Student: The target is coenzyme PQQ synthesis protein D (PqqD) from Desulfobulbaceae, and the binder is an antibody Fv.

Target sequence: MNIKIKLNSIYRQADNIVTRKVMDETLLVPISGDLASMDELYTLNDTGAFIWQALDGTRTLAEIGKQLEQEYDTPLEAIEVDMLEIMSGLAGAGLIDGEA

Starting design: VH: EVQLQESGPSLVKPSQTLSLTCSVTGDSIADQPWSWIRKFPGNKLEYMGYIYSYDYTYYHPSLKSRISITRDTSKNQYYLQLNSVTTEDTATYYCASYFLDVWGAGTTVTVSS VL: DIVLTQSPATLSVTPGDSVSLSCRASQSVYRKLHWYQQKSHESPRLLIKYVNNLESGIPSRFSGSGSGTDFTLSINSVETEDFGMYFCQQSNNDPSTFGGGTKLEIK

The predicted pose of the binder on its target:
């Protein structure tokens, strides 16, 4: 079942995912469960890593986007569209849980 | 169920403006980005751009000087305008959700004298 | 722009055959590669997102694989309803781009 990404929804990291930082990229490394058999590790750039670290089940994506706006000199709308793309990728890889 | 439907003229003369409407039912357009795509004769698909909240837009660089995407959230519609068309703009035009998982039926527009 | 090259341009098969359709990107698109089917007189239909994530309602005979620059859509035991056009699409770089398509036709 595919998670539909909504800015007013709250999401959290899937269980048993650790991060590894390699140069300027963050790798998501599943350490148990079905995800541990993935053919390719999931990489995130700095923006993706920021979002990933904020997925603790307490904030909506809209709230996380406002935090990103404070960190980057980029219009909130552009950040939100980028977040929808990043979250859709994480959902497709089974790396997040969330309320629909 | 989200549904999209394109409407507008099927024939436009060269140098005129092509104007299309996408009507969305089953969800509000206000909180998501929405796309326009076209398919040329010969099966070539081109992503044209999207519109998002506060009328933020993204346009394909090759169309940037001629394209305008706008919306009216009170009517739950968004619009495509393509200025100064030529016969090379003859295509089937689709509206679609940003993730391209829901598409309209498409409308064929011919640019001809 | 990222160019997606699909091959072959046309693939003629008999129902029951298994086939693979290729999509090659001009630079890495990581896992942001998606597959669509388009039958005559219909709109495109999303089959697979993010390389290998099957869209709801798509038969399990469809599968995807690959990473980086080389991607494959596989159909195990083609059925008559599968004939039509297949397109890949990348969402890694703006503008998003599509491949030129593979026509799957009856032999």
């Amino acid at each position: 079942m595919n998670i539909k990404i909504k800015l007013n929804s709250i999401y959290r990291q899937a269980d048993n995912i650790v991060t590894r930082k390699v140069m300027d990229e963050t790798l998501l490394v599943p350490i148990s469960g079905d995800l541990a058999s993935m053919d390719e590790l999931y990489t995130l750039n700095d923006t993706g890593a920021f979002i990933w670290q904020a997925l603790d089940g307490t904030r909506t994506l809209a709230e996380i986007g406002k935090q990103l706006e404070q960190e980057y000199d980029t219009p909130l709308e552009a950040i939100e569209v980028d977040m929808l793309e990043i979250m859709s990728g994480l959902a497709g890889a089974g790396l997040i849980d969330g309320e629909a | 169920e989200v549904q999209l439907q394109e409407s507008g003229p099927s024939l436009v003369k060269p140098s005129q403006t092509l104007s299309l409407t996408c009507s969305v039912t089953g969800d509000s357009i206000a909180d998501q980005p929405w796309s326009w795509i076209r398919k040329f004769p010969g099966n070539k698909l081109e992503y044209m751009g999207y519109i998002y909240s506060y009328d933020y837009t993204y346009y394909h660089p090759s169309l940037k000087s001629r394209i305008s995407i706008t919306r009216d959230t009170s009517k739950n519609q968004y619009y495509l305008q393509l200025n100064s068309v030529t016969t090379e703009d003859t295509a089937t035009y689709y509206c679609a959700s940003y993730f391209l998982d829901v598409w309209g039926a498409g409308t064929t527009v011919t640019v001809s004298s | 722009d990222i160019v997606l090259t699909q091959s072959p341009a046309t693939l003629s098969v008999t129902p029951g055959d298994s086939v693979s359709l290729s999509c090659r990107a001009s630079q890495s698109v990581y896992r942001k590669l998606h597959w669509y089917q388009q039958k005559s007189h219909e709109s495109p239909r999303l089959l697979i997102k993010y390389v290998n994530n099957l869209e709801s309602g798509i038969p399990s005979r469809f599968s995807g694989s690959g990473s980086g620059t080389d991607f494959t859509l596989s159909i195990n035991s083609v059925e008559t309803e599968d004939f039509g056009m297949y397109f890949c699409q990348q969402s890694n770089n703006d503008p998003s781009t599509f491949g030129g398509g593979t026509k799957l036709e009856i032999k």

How does this design sit on the target?

Tutor: Every structure and outcome here is a computed prediction, not a laboratory measurement. H: and L: mark the binder's heavy and light chains, target residues have no prefix, and numbering is sequential along each chain.

The Fv lies along the target's helical stretch from E77 to A93. H:Y52 rests against E77, E80 and V81 and hydrogen-bonds to E80. H:Y54 and H:Y56 also meet E77, while H:P33, H:Y50 and H:Y98 gather around V81, and H:F99 covers L84 and S88. The light chain adds hydrogen bonds to N2, E85, S88 and the G92 backbone, and L:R31 forms a salt bridge with E40.

Student: Will the target be bound less tightly after H:Y56I?

Tutor: No, more tightly, according to the prediction. In CDR-H2, isoleucine lies against E77 and A78 just as tyrosine does, so local contacts explain little. The gain may come from a shift in pose, which lets H:S53 hydrogen-bond to E77, H:F99 reach I5 and H:D101 pair with K4. This variant becomes the baseline.

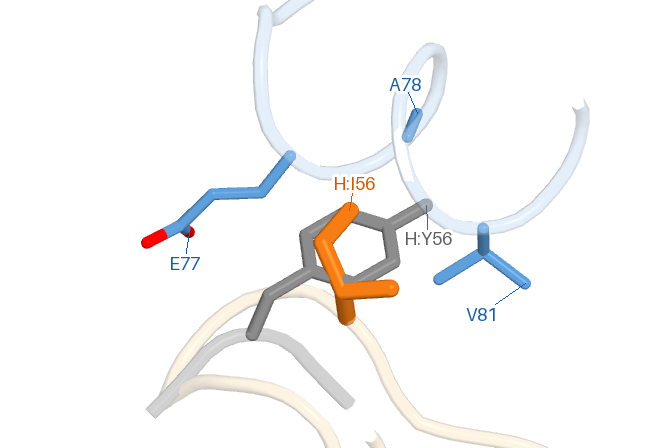
H:Y56I beside E77, A78 and V81, with the old side chain gray, the new one orange and target residues blue. Dashes in these pictures mark polar contacts in a single prediction; the text counts only contacts that most of the models share.

Student: How do H:S53N, L:R31L, L:L54D and L:S56D change affinity?

Tutor: They are predicted to lower it. H:N53 touches E77 without serine's hydrogen bond, L:L31 cannot replace arginine's bond to the G92 backbone, and the backbone bond from L:L54 to N2 disappears. L:D56 gains a bond to N2, but the losses apparently outweigh it. The baseline stays.

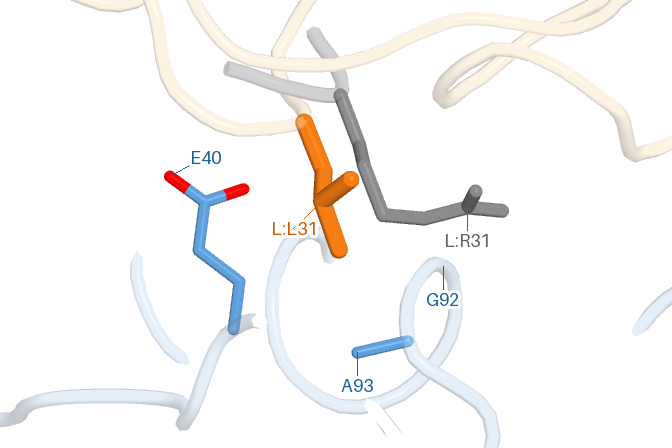
L:R31L with target residues E40, G92 and A93.

Student: Verdict on H:Y52L?

Tutor: Strongly detrimental in the prediction. The variant has no reliable placement on the target, so its contacts cannot be read. Leucine lacks both the broad ring that covers E77, E80 and V81 and the hydroxyl that bonds to E80, which suggests this CDR-H2 tyrosine is an anchor.

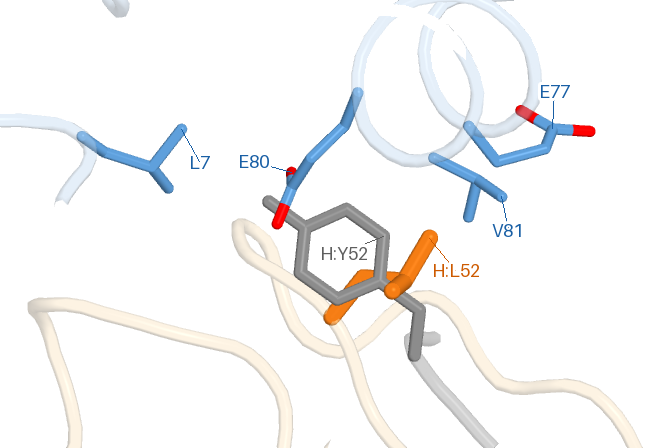
H:Y52L with target residues L7, E77, E80 and V81.

Student: Comment on whether H:D31L, H:Y52L, L:Y50P and L:L54Q together favour or disfavour binding.

Tutor: They are expected to disfavour it. In a shifted pose, H:L52 stays against the helix but has no bond to E80, and H:L31 in CDR-H1 reaches N8. In CDR-L2, proline gives up the hold of L:Y50 on S88, G89 and G92, and L:Q54 lets go of N2. Losing the tyrosines is a plausible cause, though their effects are not separated here.

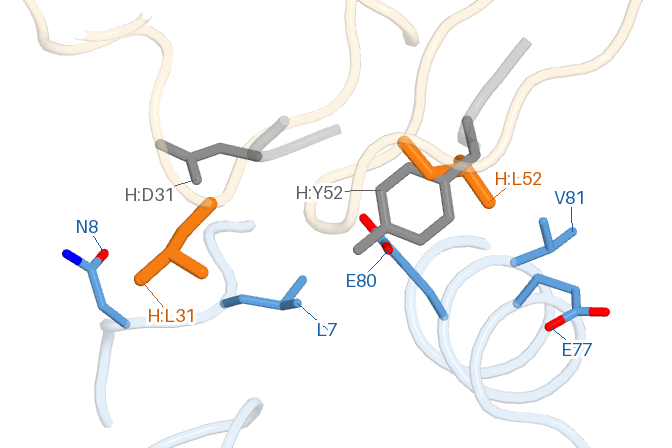
H:Y52L and H:D31L with target residues L7, N8, E77, E80 and V81.

Student: Say we engineer H:I56Y, H:Y98F, L:S56D and L:D94K into the binder. Gain, loss, or no real change?

Tutor: A predicted gain. In CDR-H3, H:F98 trades a hydrogen bond to E85 for packing across V81, L84 and E85, and a ring without a hydroxyl may suit that largely hydrophobic patch. The restored H:Y56 adds V81 to its contacts, L:D56 hydrogen-bonds to N2, and L:K94 only grazes E85. No single mutation can take the credit, and all four enter the baseline.

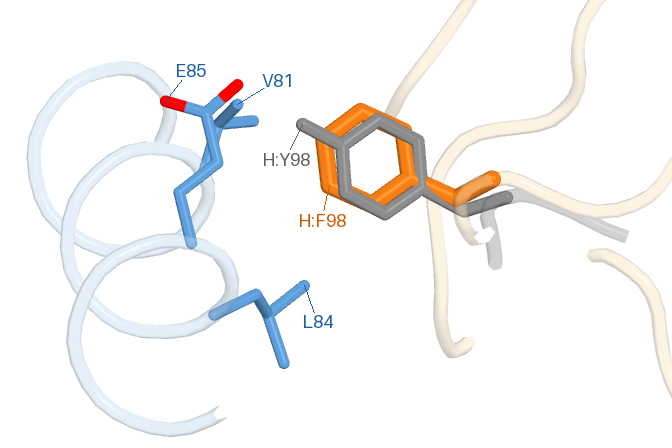
H:Y98F with target residues V81, L84 and E85.

Student: Will the target be bound less tightly after H:Y50D, H:F99P, L:R31Y and L:N53T?

Tutor: Yes, less tightly, as modelled. H:D50 leaves V81, and H:P99 abandons the I5, L84 and S88 surface that phenylalanine covers. The salt bridge from L:R31 to E40 and the bond from L:N53 to G92 also go, and the pose moves. Taking aromatic cover off hydrophobic target residues probably contributes.

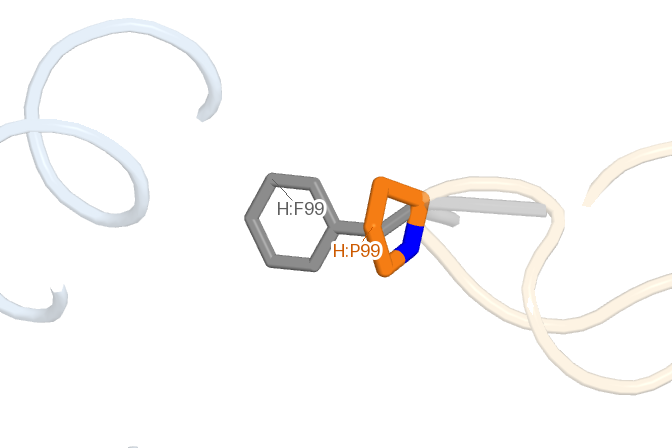
H:F99P, with the old binder laid onto the new pose and no target residue near enough to draw.

Student: How do H:P33K and L:L54W change affinity?

Tutor: They are predicted to lower it sharply, and no dependable pose emerges. In the baseline, H:P33 in CDR-H1 sits on L84, and the L:L54 backbone bonds to N2. A long, charged lysine may fit poorly against L84, but the bulky tryptophan could also be responsible.

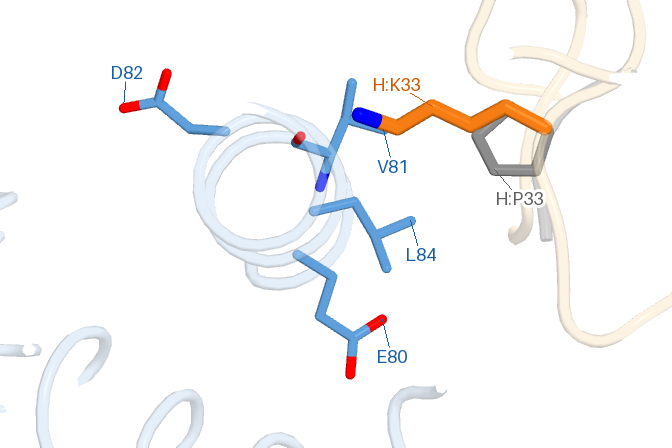
H:P33K, with the variant laid onto the earlier design's pose, near E80, V81, D82 and L84.

Student: Verdict on H:S53L, H:Y56F, H:F99D and L:E55N?

Tutor: Detrimental to predicted binding. H:D99 loses I5, L84 and S88, the pose shifts, and H:F98 comes off L84 and E85. H:F56 keeps E77 and A78 while exchanging V81 for P75, and the other two positions remain marginal. A carboxylate is a poor substitute for a ring beside hydrophobic residues, so H:F99D is the likeliest culprit.

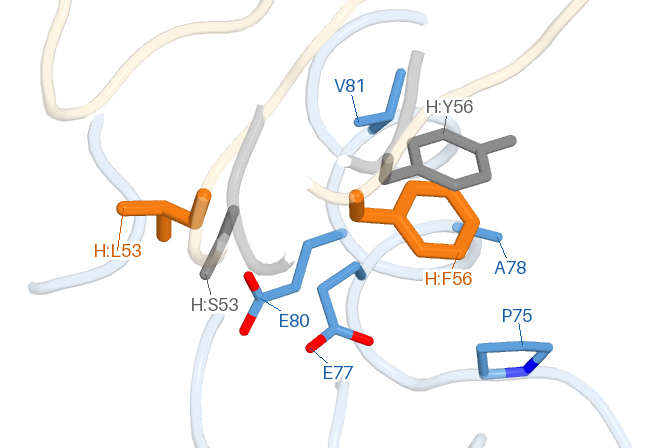
H:Y56F and H:S53L with target residues P75, E77, A78, E80 and V81.

Student: Does H:Y52K favour or disfavour binding?

Tutor: It strongly disfavours it in the prediction. Lysine might seem a natural partner for E77 and E80, yet it forms no salt bridge with them. It bonds to the E77 backbone and loses both the E80 hydrogen bond and the V81 packing, while H:Y56 slips off A78 and V81. Tyrosine's shape and hydroxyl seem to matter more here than opposite charge.

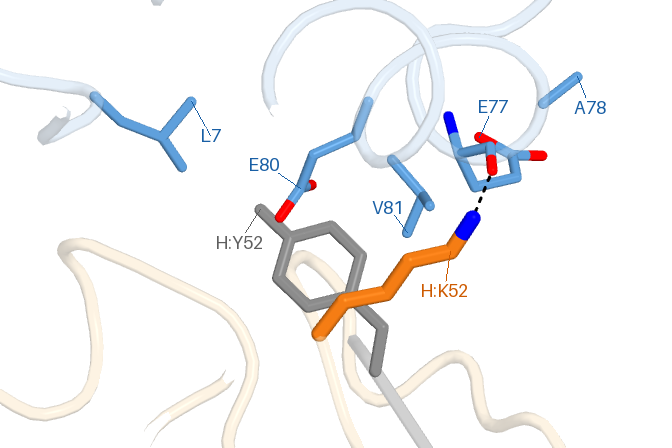
H:Y52K with target residues L7, E77, A78, E80 and V81.

Student: Say we introduce H:Y54E and L:N52K. Gain, loss, or no real change?

Tutor: No real change is predicted. Glutamate drops the contact that H:Y54 makes with E77, suggesting that this ring is dispensable. Neither L:N52 nor its lysine replacement engages the target consistently. The baseline is kept.

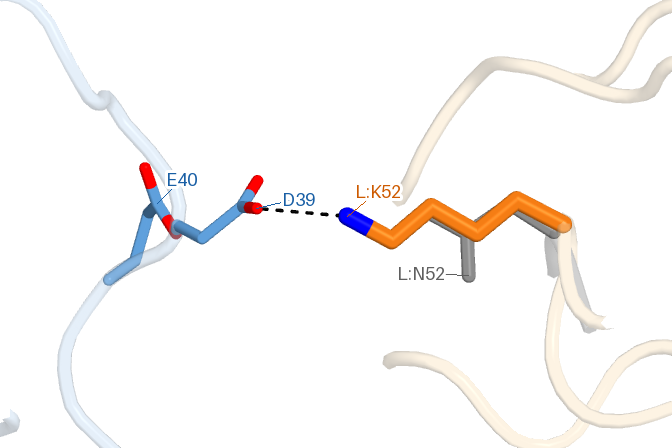
L:N52K with target residues D39 and E40.

Student: Will the target be bound less tightly after L:K49Q?

Tutor: No, about equally tightly, by the prediction. This framework position loses its packing against N2, and L:D56 loses its bond to the same residue. Those contacts appear to add little, and the mutation is not carried forward.

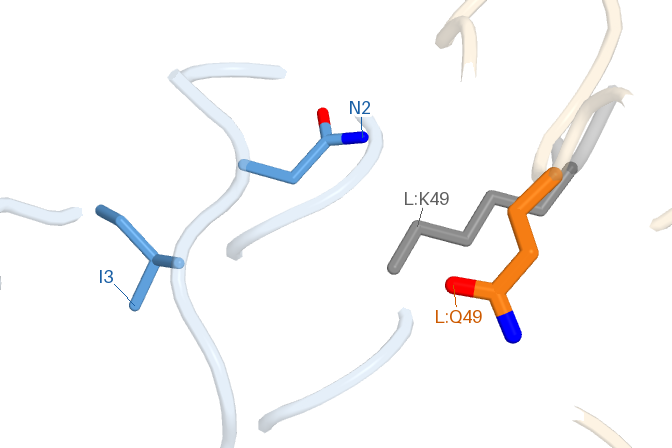
L:K49Q with target residues N2 and I3.

Student: How do H:D31E and H:Y54R change affinity?

Tutor: They leave computed affinity about the same. H:E31 skims L7 just as aspartate does. H:R54 loses the E77 contact despite its positive charge, while H:S53 gains a bond there and H:F98 loses some packing. H:Y54 again looks replaceable, but the baseline stands.

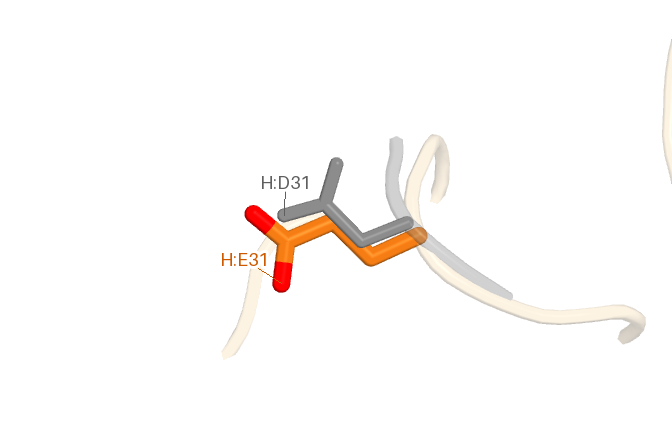
H:D31E, with no target residue near enough to draw.

Student: Verdict on H:S53G and L:N53V?

Tutor: Beneficial, as predicted. L:V53 stays against G92 without asparagine's hydrogen bond, and L:R31 now bonds to that backbone instead. A compact nonpolar side chain may suit the flat surface that a glycine leaves on a helix. H:G53, like serine, only brushes E77, so contacts say little about its share. Both mutations join the baseline.

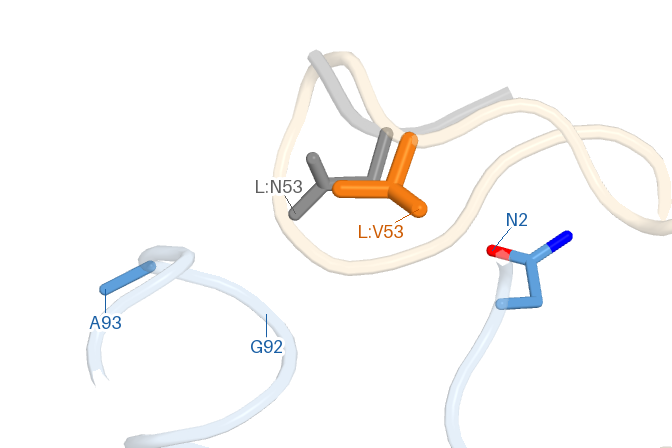
L:N53V with target residues N2, G92 and A93.

Student: Comment on whether H:Y50W, H:Y52F, H:Y56R and L:Y50F favour or disfavour binding.

Tutor: They disfavour modelled binding. Both phenylalanines preserve the packing, but H:F52 cannot hydrogen-bond to E80, nor L:F50 to S88 and the G89 backbone. H:W50 still meets V81, whereas H:R56 retains only A78. The hydroxyls probably matter, although the lost H:Y56 ring could also account for the drop.

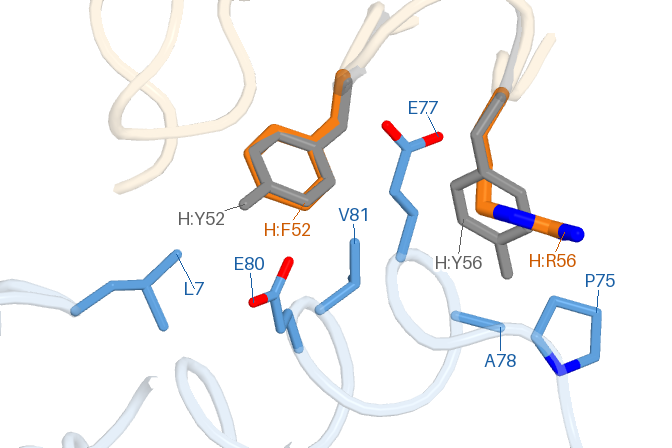
H:Y52F and H:Y56R with target residues L7, P75, E77, A78, E80 and V81.

Student: Say we engineer in H:F98Y, H:D101F, L:L54D and L:D56W. Gain, loss, or no real change?

Tutor: A large predicted loss. The pose shifts, and H:Y98 keeps V81 but loses L84 and E85. H:F101 gives up a faint contact with K4, and neither L:D54 nor L:W56 maintains a hydrogen bond to N2. Loosening the grip on the helix and the target's N-terminus together may explain the size of the loss.

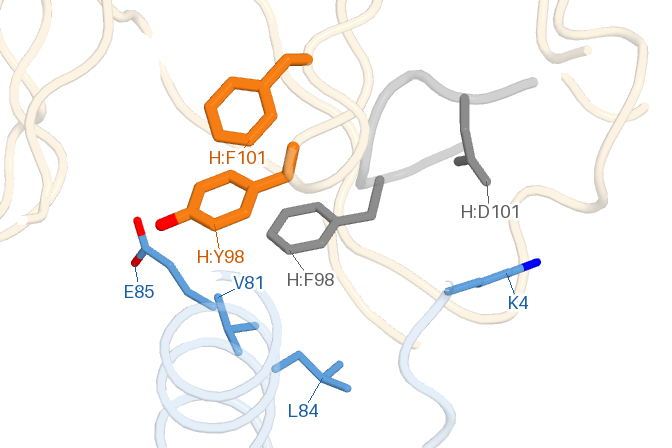
H:F98Y and H:D101F with target residues K4, V81, L84 and E85.

Student: Will the target be bound less tightly after H:Y52M, L:R31V, L:K49R and L:V53F?

Tutor: Yes, it is expected to be bound less tightly. Methionine lies along the helix but loses L7 and the E80 hydrogen bond, and L:V31 loses the bond to G92. L:R49 gains a bond to S88 and L:F53 extends to A93, apparently without making up the difference.

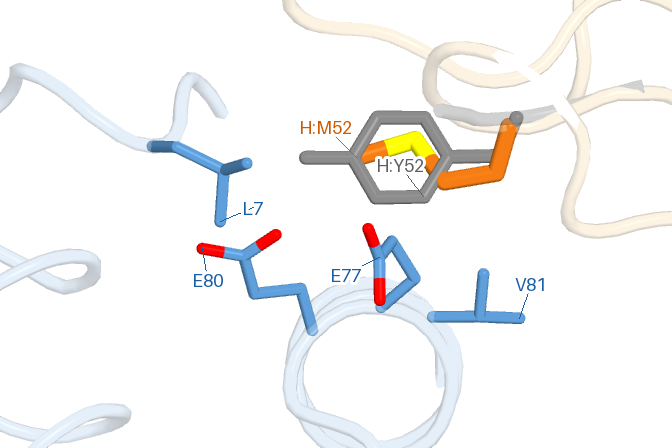
H:Y52M with target residues L7, E77, E80 and V81.

Student: Which design comes out best overall?

Tutor: The baseline carrying H:S53G, H:Y98F, L:N53V, L:S56D and L:D94K, with H:Y56 restored. It is predicted to be far better than the start, and its interface is modelled with confidence.

Final design: VH: EVQLQESGPSLVKPSQTLSLTCSVTGDSIADQPWSWIRKFPGNKLEYMGYIYGYDYTYYHPSLKSRISITRDTSKNQYYLQLNSVTTEDTATYYCASFFLDVWGAGTTVTVSS VL: DIVLTQSPATLSVTPGDSVSLSCRASQSVYRKLHWYQQKSHESPRLLIKYVNVLEDGIPSRFSGSGSGTDFTLSINSVETEDFGMYFCQQSNNKPSTFGGGTKLEIK

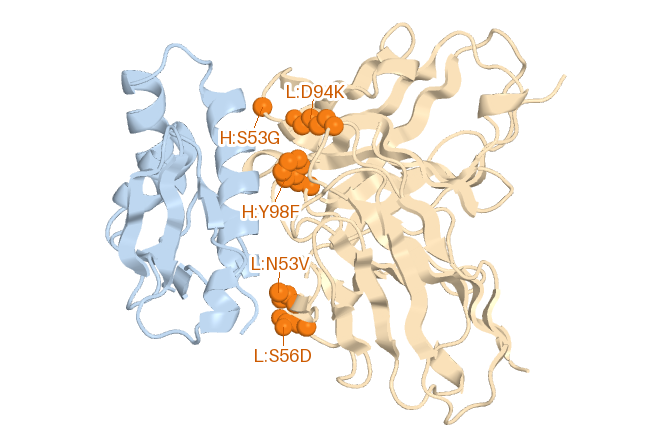
The whole final complex, with the target pale blue, the binder pale orange and side chains that differ from the start as orange spheres.

Student: So what does this target want from a binder?

Tutor: The predictions favour aromatic cover along the helix, with hydrogen bonds at its polar residues. The clearest case is H:Y52, whose ring spans L7, E77, E80 and V81 while its hydroxyl bonds to E80. Every variant replacing it fares worse.

The other preferences are inferred from combined mutations. Around V81 and L84, the predictions favour H:P33, tyrosines at H:50 and H:56, and phenylalanines at H:98 and H:99, though H:56 also accommodates isoleucine. From S88 to G92 they favour L:Y50 with its hydroxyl, a compact L:V53 and the hydrogen-bond donor L:R31. L:L54, L:E55 and L:D56 supply polar contacts to N2 and K4, while H:Y54, L:K49 and L:N52 tolerate the changes tried.

They argue against charged residues beside V81 and L84, against removing the H:F99 ring, and against trading a well-fitted tyrosine for a positive charge merely because glutamates lie nearby.